Engineer: What surface of the target does the binder cover?

Analyst: A patch of helix and loop near the C-terminus of a methylated-DNA-[protein]-cysteine S-methyltransferase DNA binding domain-containing protein from the Terrabacteria group. The 93-residue minibinder lays its β-strands across it. All structures and outcomes here are model predictions, so experiments might show something different.

Engineer: The target sequence is: MTPEEYVEEVLALVERIPSGRVMSYGAIADYLADRSGRSSARLVGSIMAKYGGPVPWHRVVNNAGRVVPGHELEAMARLIAEATPMRNGRVDMRHAAWSPDLAG

The starting binder, our first incumbent, is: DEVTIIRDGDYVRVTLRIKTGNKRITFQLVIDDDDDDDNRTVTFQAAEIDEDGKPKLSAIGTYKVSKDESIKDIVKEALKKADVDRIKDFELQ

Report the expected effect on binding of Y11F, R17A and Q45R.

Analyst: Likely much impaired. In the incumbent, Y11 hydrogen-bonds to target D92, R17 to the backbone of target A81, and Q45 rests on target I80 and M86. Phenylalanine and alanine cannot make those side-chain bonds, and arginine brings charge to a nonpolar spot. The variant has no reliable pose, though, so these are only possible causes.

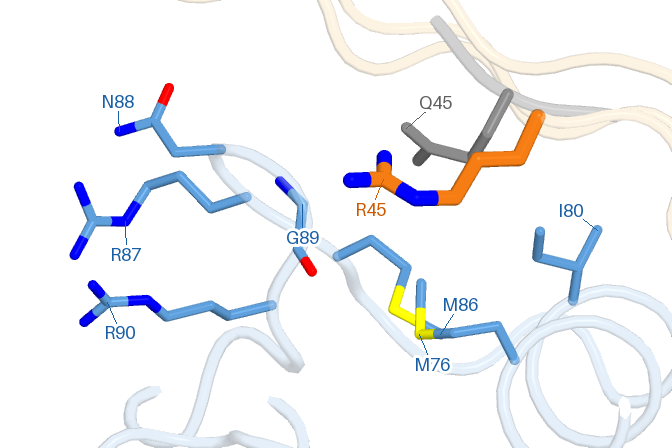
Q45R near target I80 and M86, with the old side chain gray, the new one orange and target residues blue. These views use one predicted model apiece and draw its polar contacts as dashes; the text goes by what most predictions agree on, which may be fewer bonds.

Engineer: Is the T15W, Q28W, D32E variant predicted to bind worse?

Analyst: Yes, far worse. On the binder's third strand, Q28 hydrogen-bonds to the backbone of target T84 and M86, and D32 forms a salt bridge with target R87. T15 just grazes target A83. The tryptophans may crowd this loop, but the model cannot place the variant with confidence.

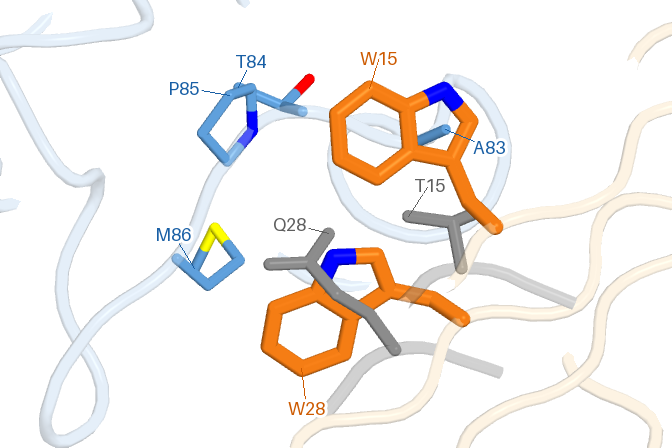
Q28W and T15W beside target A83, T84, P85 and M86.

Engineer: Hypothetically, would D8Y, T43S and A47V make binding worse or better?

Analyst: Much worse, by prediction. Binder D8 pairs with target R94 and hydrogen-bonds to H95, whereas tyrosine only leans on H95. Binder V47 touches target A77 instead of A81, and Y11 loses target R87 and D92. New bonds from binder S43 to target N88 and binder D32 to target R94 apparently cannot compensate.

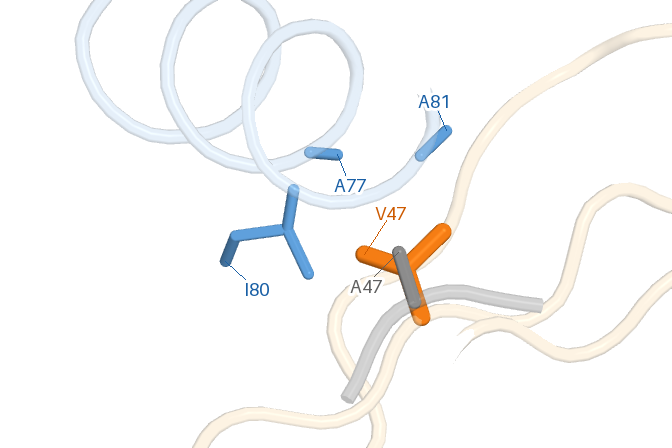
A47V beside target A77, I80 and A81.

Engineer: Does A46Y confer improved recognition of the target?

Analyst: No, predicted recognition worsens sharply. Either side chain hardly reaches target I80. Elsewhere, binder Y11 loses target R87, T26 loses target I80, and R17 switches backbone partners from target A81 to E82. The ring may disturb the binder's seating indirectly, since its own contacts explain little.

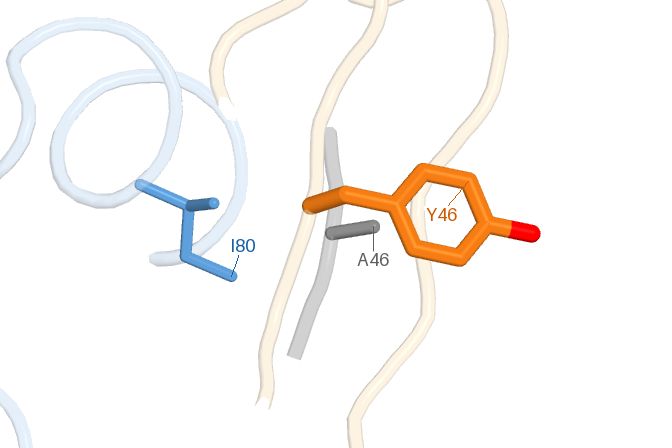
A46Y near target I80.

Engineer: What is the expected outcome of D8E, R17Y and A47L?

Analyst: Likely much impaired, with no dependable pose. Glutamate keeps the charge that binder D8 offers target R94 but lengthens its reach, and tyrosine replaces the arginine bonded to target A81. Binder A47 sits against target I80 and A81, where leucine may not fit.

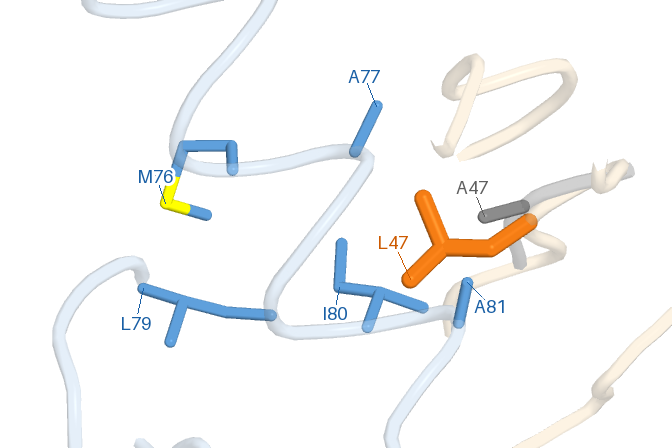
A47L laid onto the earlier design's pose, near target A77, I80 and A81.

Engineer: Is the R13Q, R17N, A47G variant worse at binding?

Analyst: Yes, it is predicted to be far worse. Binder R13 lies on target P85 and R17 reaches the A81 backbone. Both become shorter and neutral, while glycine removes the methyl facing target I80 and tends to destabilize strands. No trustworthy complex emerges to show which matters.

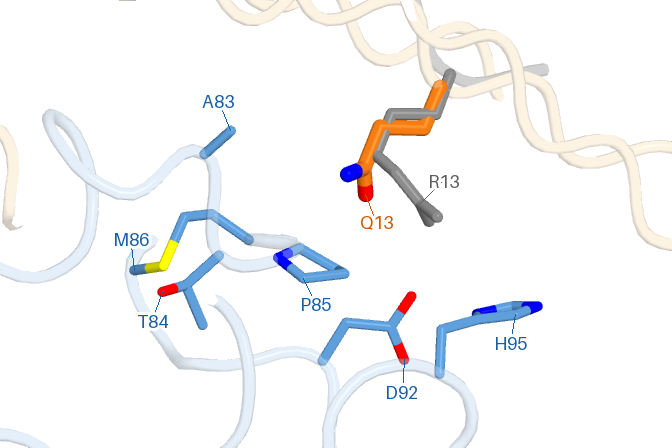
R13Q laid onto the earlier design's pose, near target P85, M86 and D92.

Engineer: Would R13L, Q45I and P55V make it worse or better?

Analyst: Far worse in the model. Binder P55 nestles against target A77, R78 and A81, and valine lacks its backbone-restraining ring. The other mutations put purely nonpolar groups by target P85 and I80. That sounds compatible, but the pose is too uncertain to explain the result.

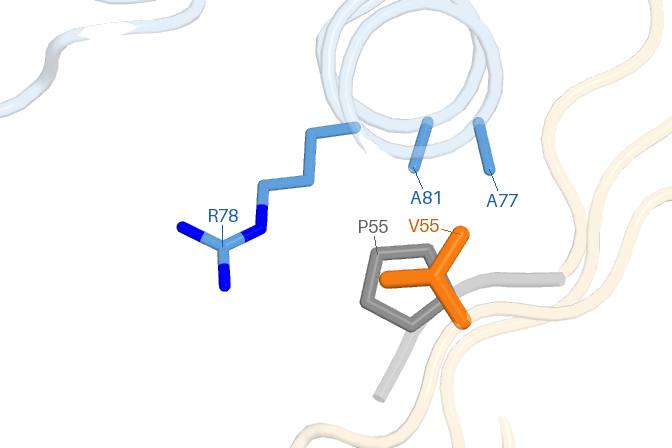
P55V beside target A77, R78 and A81.

Engineer: Do R17Q, D32E and A46K improve recognition?

Analyst: No, computed recognition worsens. Binder Q17 loses the hydrogen bond to target A81, and K46 remains at the margin. Binder E32 keeps the salt bridge with target R87 but approaches target D92, so repulsion may contribute.

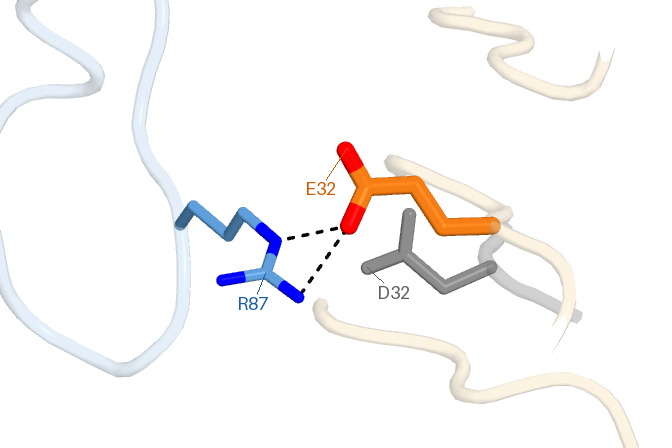
D32E beside target R87.

Engineer: Report the expected outcome of K67R.

Analyst: Likely improved, and this becomes the incumbent. Neither residue at this binder loop position contacts the target steadily, so any effect is presumably indirect. Binder I49 gains target A81 and G53 bonds through its backbone to target R78, while Q45 loses target M86 and P55 trades target A81 for E74.

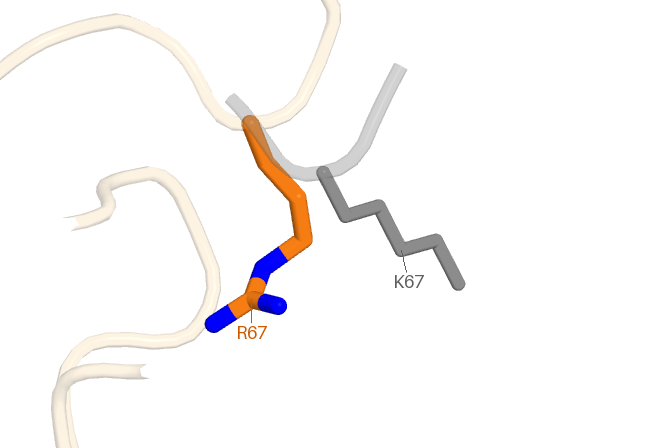
K67R, with no target residue close enough to be drawn.

Engineer: Is the D8P, R13N, A47I variant worse than that incumbent?

Analyst: Yes, predicted binding is far worse. Proline gives up the salt bridge from binder D8 to target R94. Asparagine gives up the one R13 now makes to target D92, along with its contact on P85. The pose shifts, and binder I47 meets target M76 and A77 but leaves I80 and A81. Lost charge pairs and added bulk are both plausible causes.

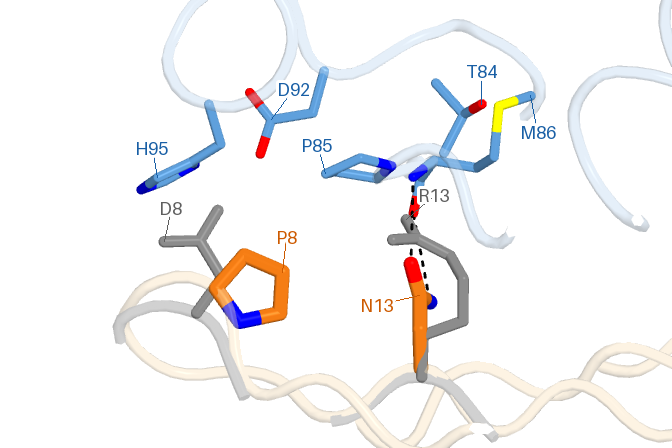
R13N and D8P near target P85, D92 and H95, with the old binder laid onto the new pose.

Engineer: Hypothetically, what would T26V, Q45Y and K56R do to binding?

Analyst: Make it better, the model predicts, and all are carried forward. Binder Q45 touches only target I80, whereas tyrosine covers I80, M86 and G89 and hydrogen-bonds to the backbone of N88 and G89. Binder V26 keeps threonine's contacts with target I80, A81 and A83, minus the hydrogen bond, and R56 stays peripheral. Tyrosine looks the likeliest contributor, but it is not isolated here.

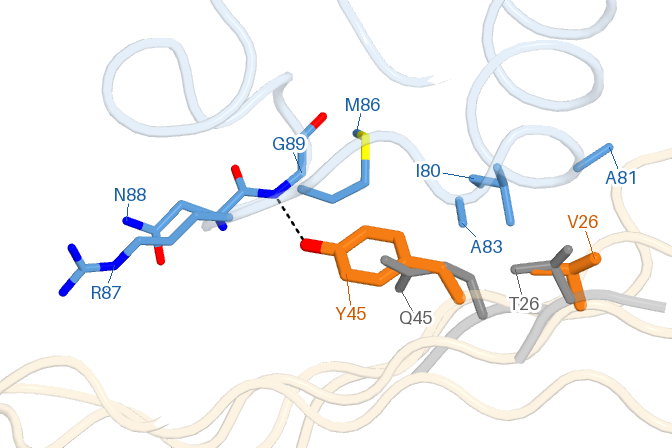
Q45Y and T26V along target I80, A81, A83, M86, N88 and G89.

Engineer: Does Y45M improve recognition?

Analyst: No, modelled recognition worsens. Methionine still covers target I80 and M86 but loses the contact with G89 and the backbone bonds to N88 and G89. This single mutation suggests that tyrosine's hydroxyl and rigid reach add something beyond nonpolar contact.

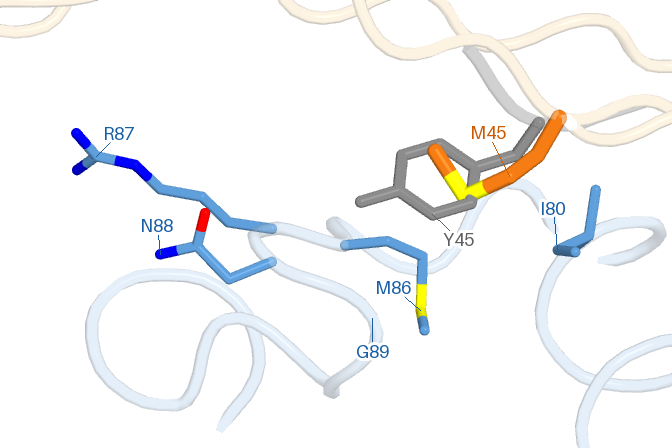
Y45M beside target I80, M86, N88 and G89.

Engineer: What outcome is expected for T43E?

Analyst: Likely comparable, so the incumbent stays. Binder T43 has no lasting contact, while glutamate lies against target R87 and bonds to the N88 backbone. The cost of desolvating a charge may offset these gains.

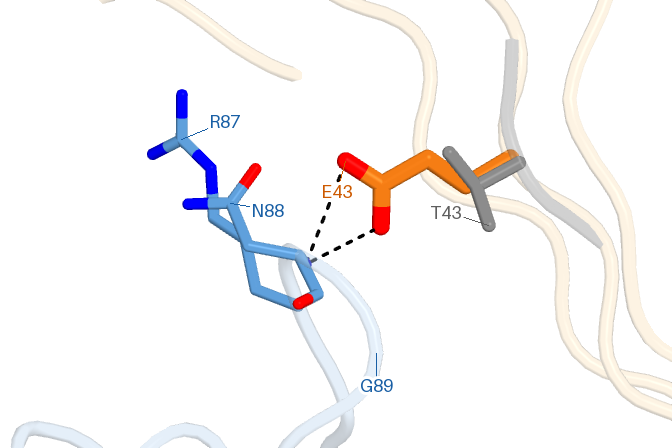
T43E beside target R87, N88 and G89.

Engineer: Is the V30Y, Y45H, L57F variant worse?

Analyst: Yes, far worse by prediction, and its placement is unreliable. Histidine may fall short of the target backbone that binder Y45 reaches. Larger rings also replace binder V30, which skims target M86 and R87, and L57, which now rests on target A77, so crowding is possible.

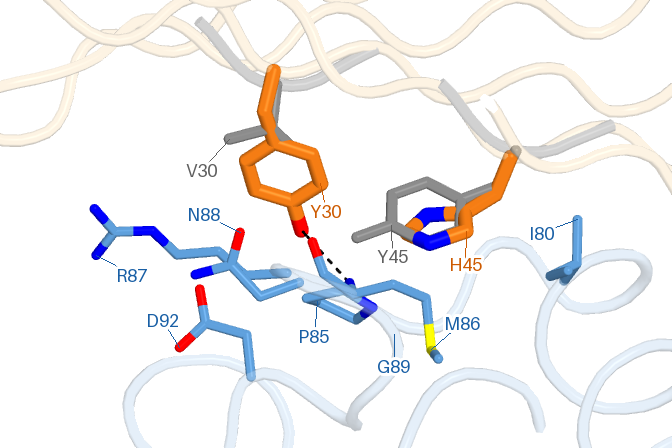
Y45H and V30Y near target I80, M86, R87, N88 and G89.

Engineer: Would R13K, Y45K and R56M leave binding worse or better?

Analyst: Much worse, as computed. Lysine keeps the charge of binder R13 but lacks the guanidinium suited to bridging target D92 and the M86 backbone. At 45 it removes the ring over target I80 and M86, while binder position 56 scarcely meets the target. With no credible pose, the cause stays open.

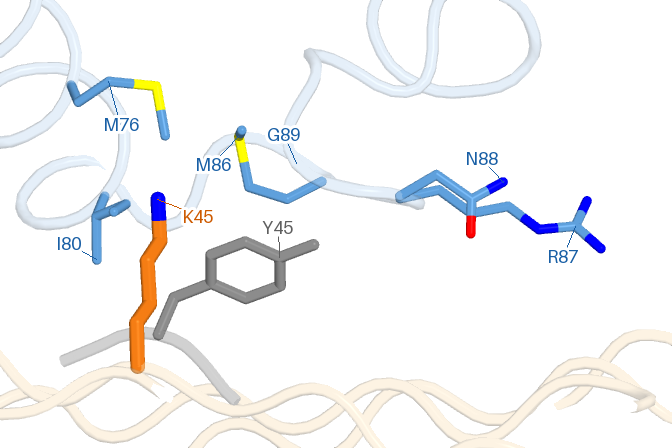
Y45K laid onto the earlier design's pose, near target I80, M86, N88 and G89.

Engineer: Do Y11M, T43E and E69A confer improved recognition?

Analyst: Yes, predicted recognition improves, giving a new incumbent. Binder M11 keeps contact with target R87 but drops tyrosine's bonds to D92 and H95. Binder E43 again meets target R87 and N88, and loop position 69 stays off the interface. Since T43E alone is neutral, the gain probably involves the other mutations or their combination, though the contacts do not show how.

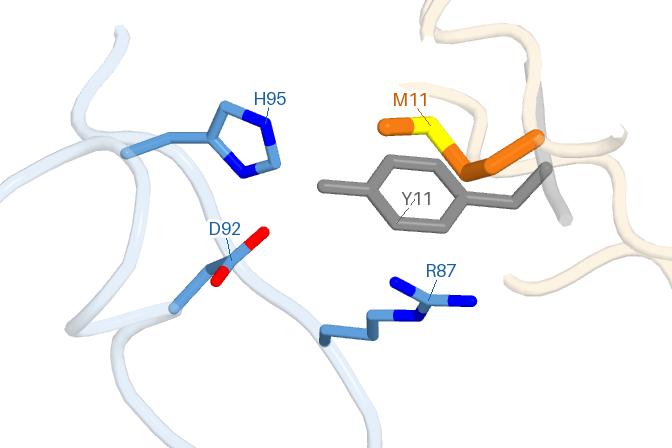
Y11M near target R87, D92 and H95.

Engineer: Report the expected outcome of V26I.

Analyst: Likely comparable, and valine stays. Both branched side chains cover target I80, A81 and A83, so the extra carbon seems tolerated without reaching anything new.

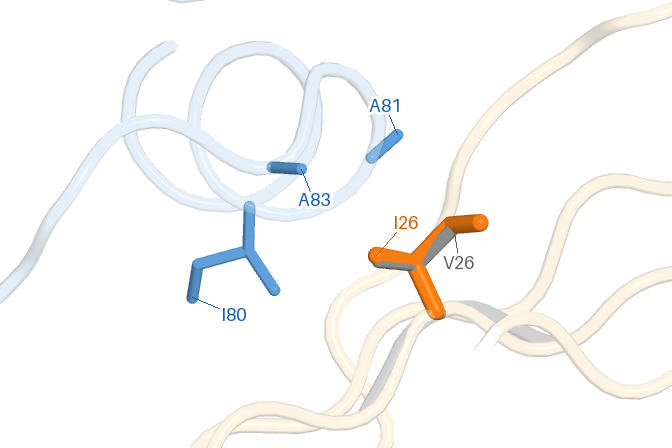
V26I beside target I80, A81 and A83.

Engineer: Is the R13Y, E43R, L57M variant worse?

Analyst: Yes, it is predicted to be far worse. Binder Y13 retains target P85 but reduces the D92 salt bridge to a hydrogen bond and loses the M86 backbone. Binder R43 leaves target R87 for N88, perhaps repelled by the like charge. Binder M57 spreads onto target M76 and I80, yet Y45 loses its bond to target N88.

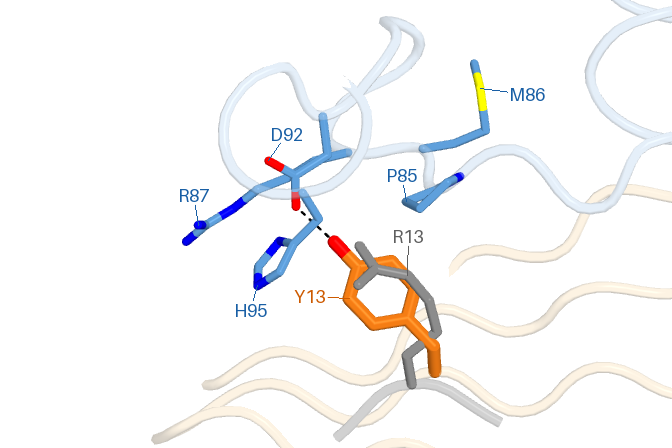
R13Y near target P85, M86 and D92.

Engineer: Which design is best overall?

Analyst: The one carrying Y11M, T26V, T43E, Q45Y, K56R, K67R and E69A. It is predicted to bind far better than the start, with a confidently modelled interface.

Its sequence is: DEVTIIRDGDMVRVTLRIKTGNKRIVFQLVIDDDDDDDNRTVEFYAAEIDEDGKPRLSAIGTYKVSRDASIKDIVKEALKKADVDRIKDFELQ

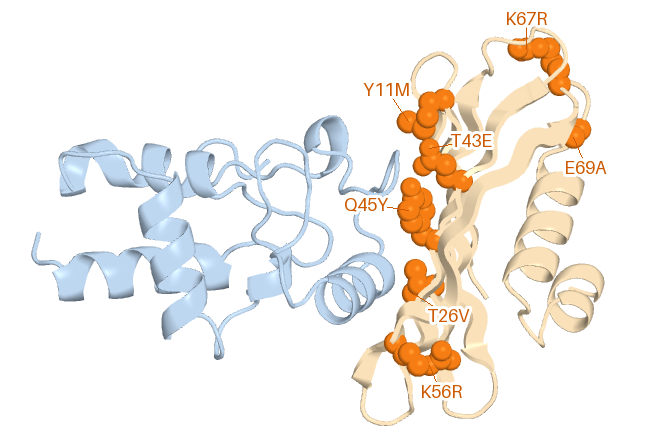
The final complex, target pale blue and binder pale orange, with side chains that differ from the start as orange spheres.

Engineer: What does this target want from a binder?

Analyst: The predictions favor compact nonpolar cover over target A77, I80, A81 and A83, supplied by binder V26, A47, I49, P55 and L57, with isoleucine equally acceptable at 26. Along the target loop they favor hydrogen bonds to the backbone, from binder Q28 to T84 and M86 and from Y45 to N88 and G89. Around these, binder D8, R13 and D32 pair with target R94, D92 and R87, respectively, while M11 and E43 lie against R87.

They disfavor tyrosine at binder position 46 and methionine in place of Y45. Every variant replacing D8, R13 or A47 also fares much worse, although always alongside other mutations, so the case for keeping those residues is less direct.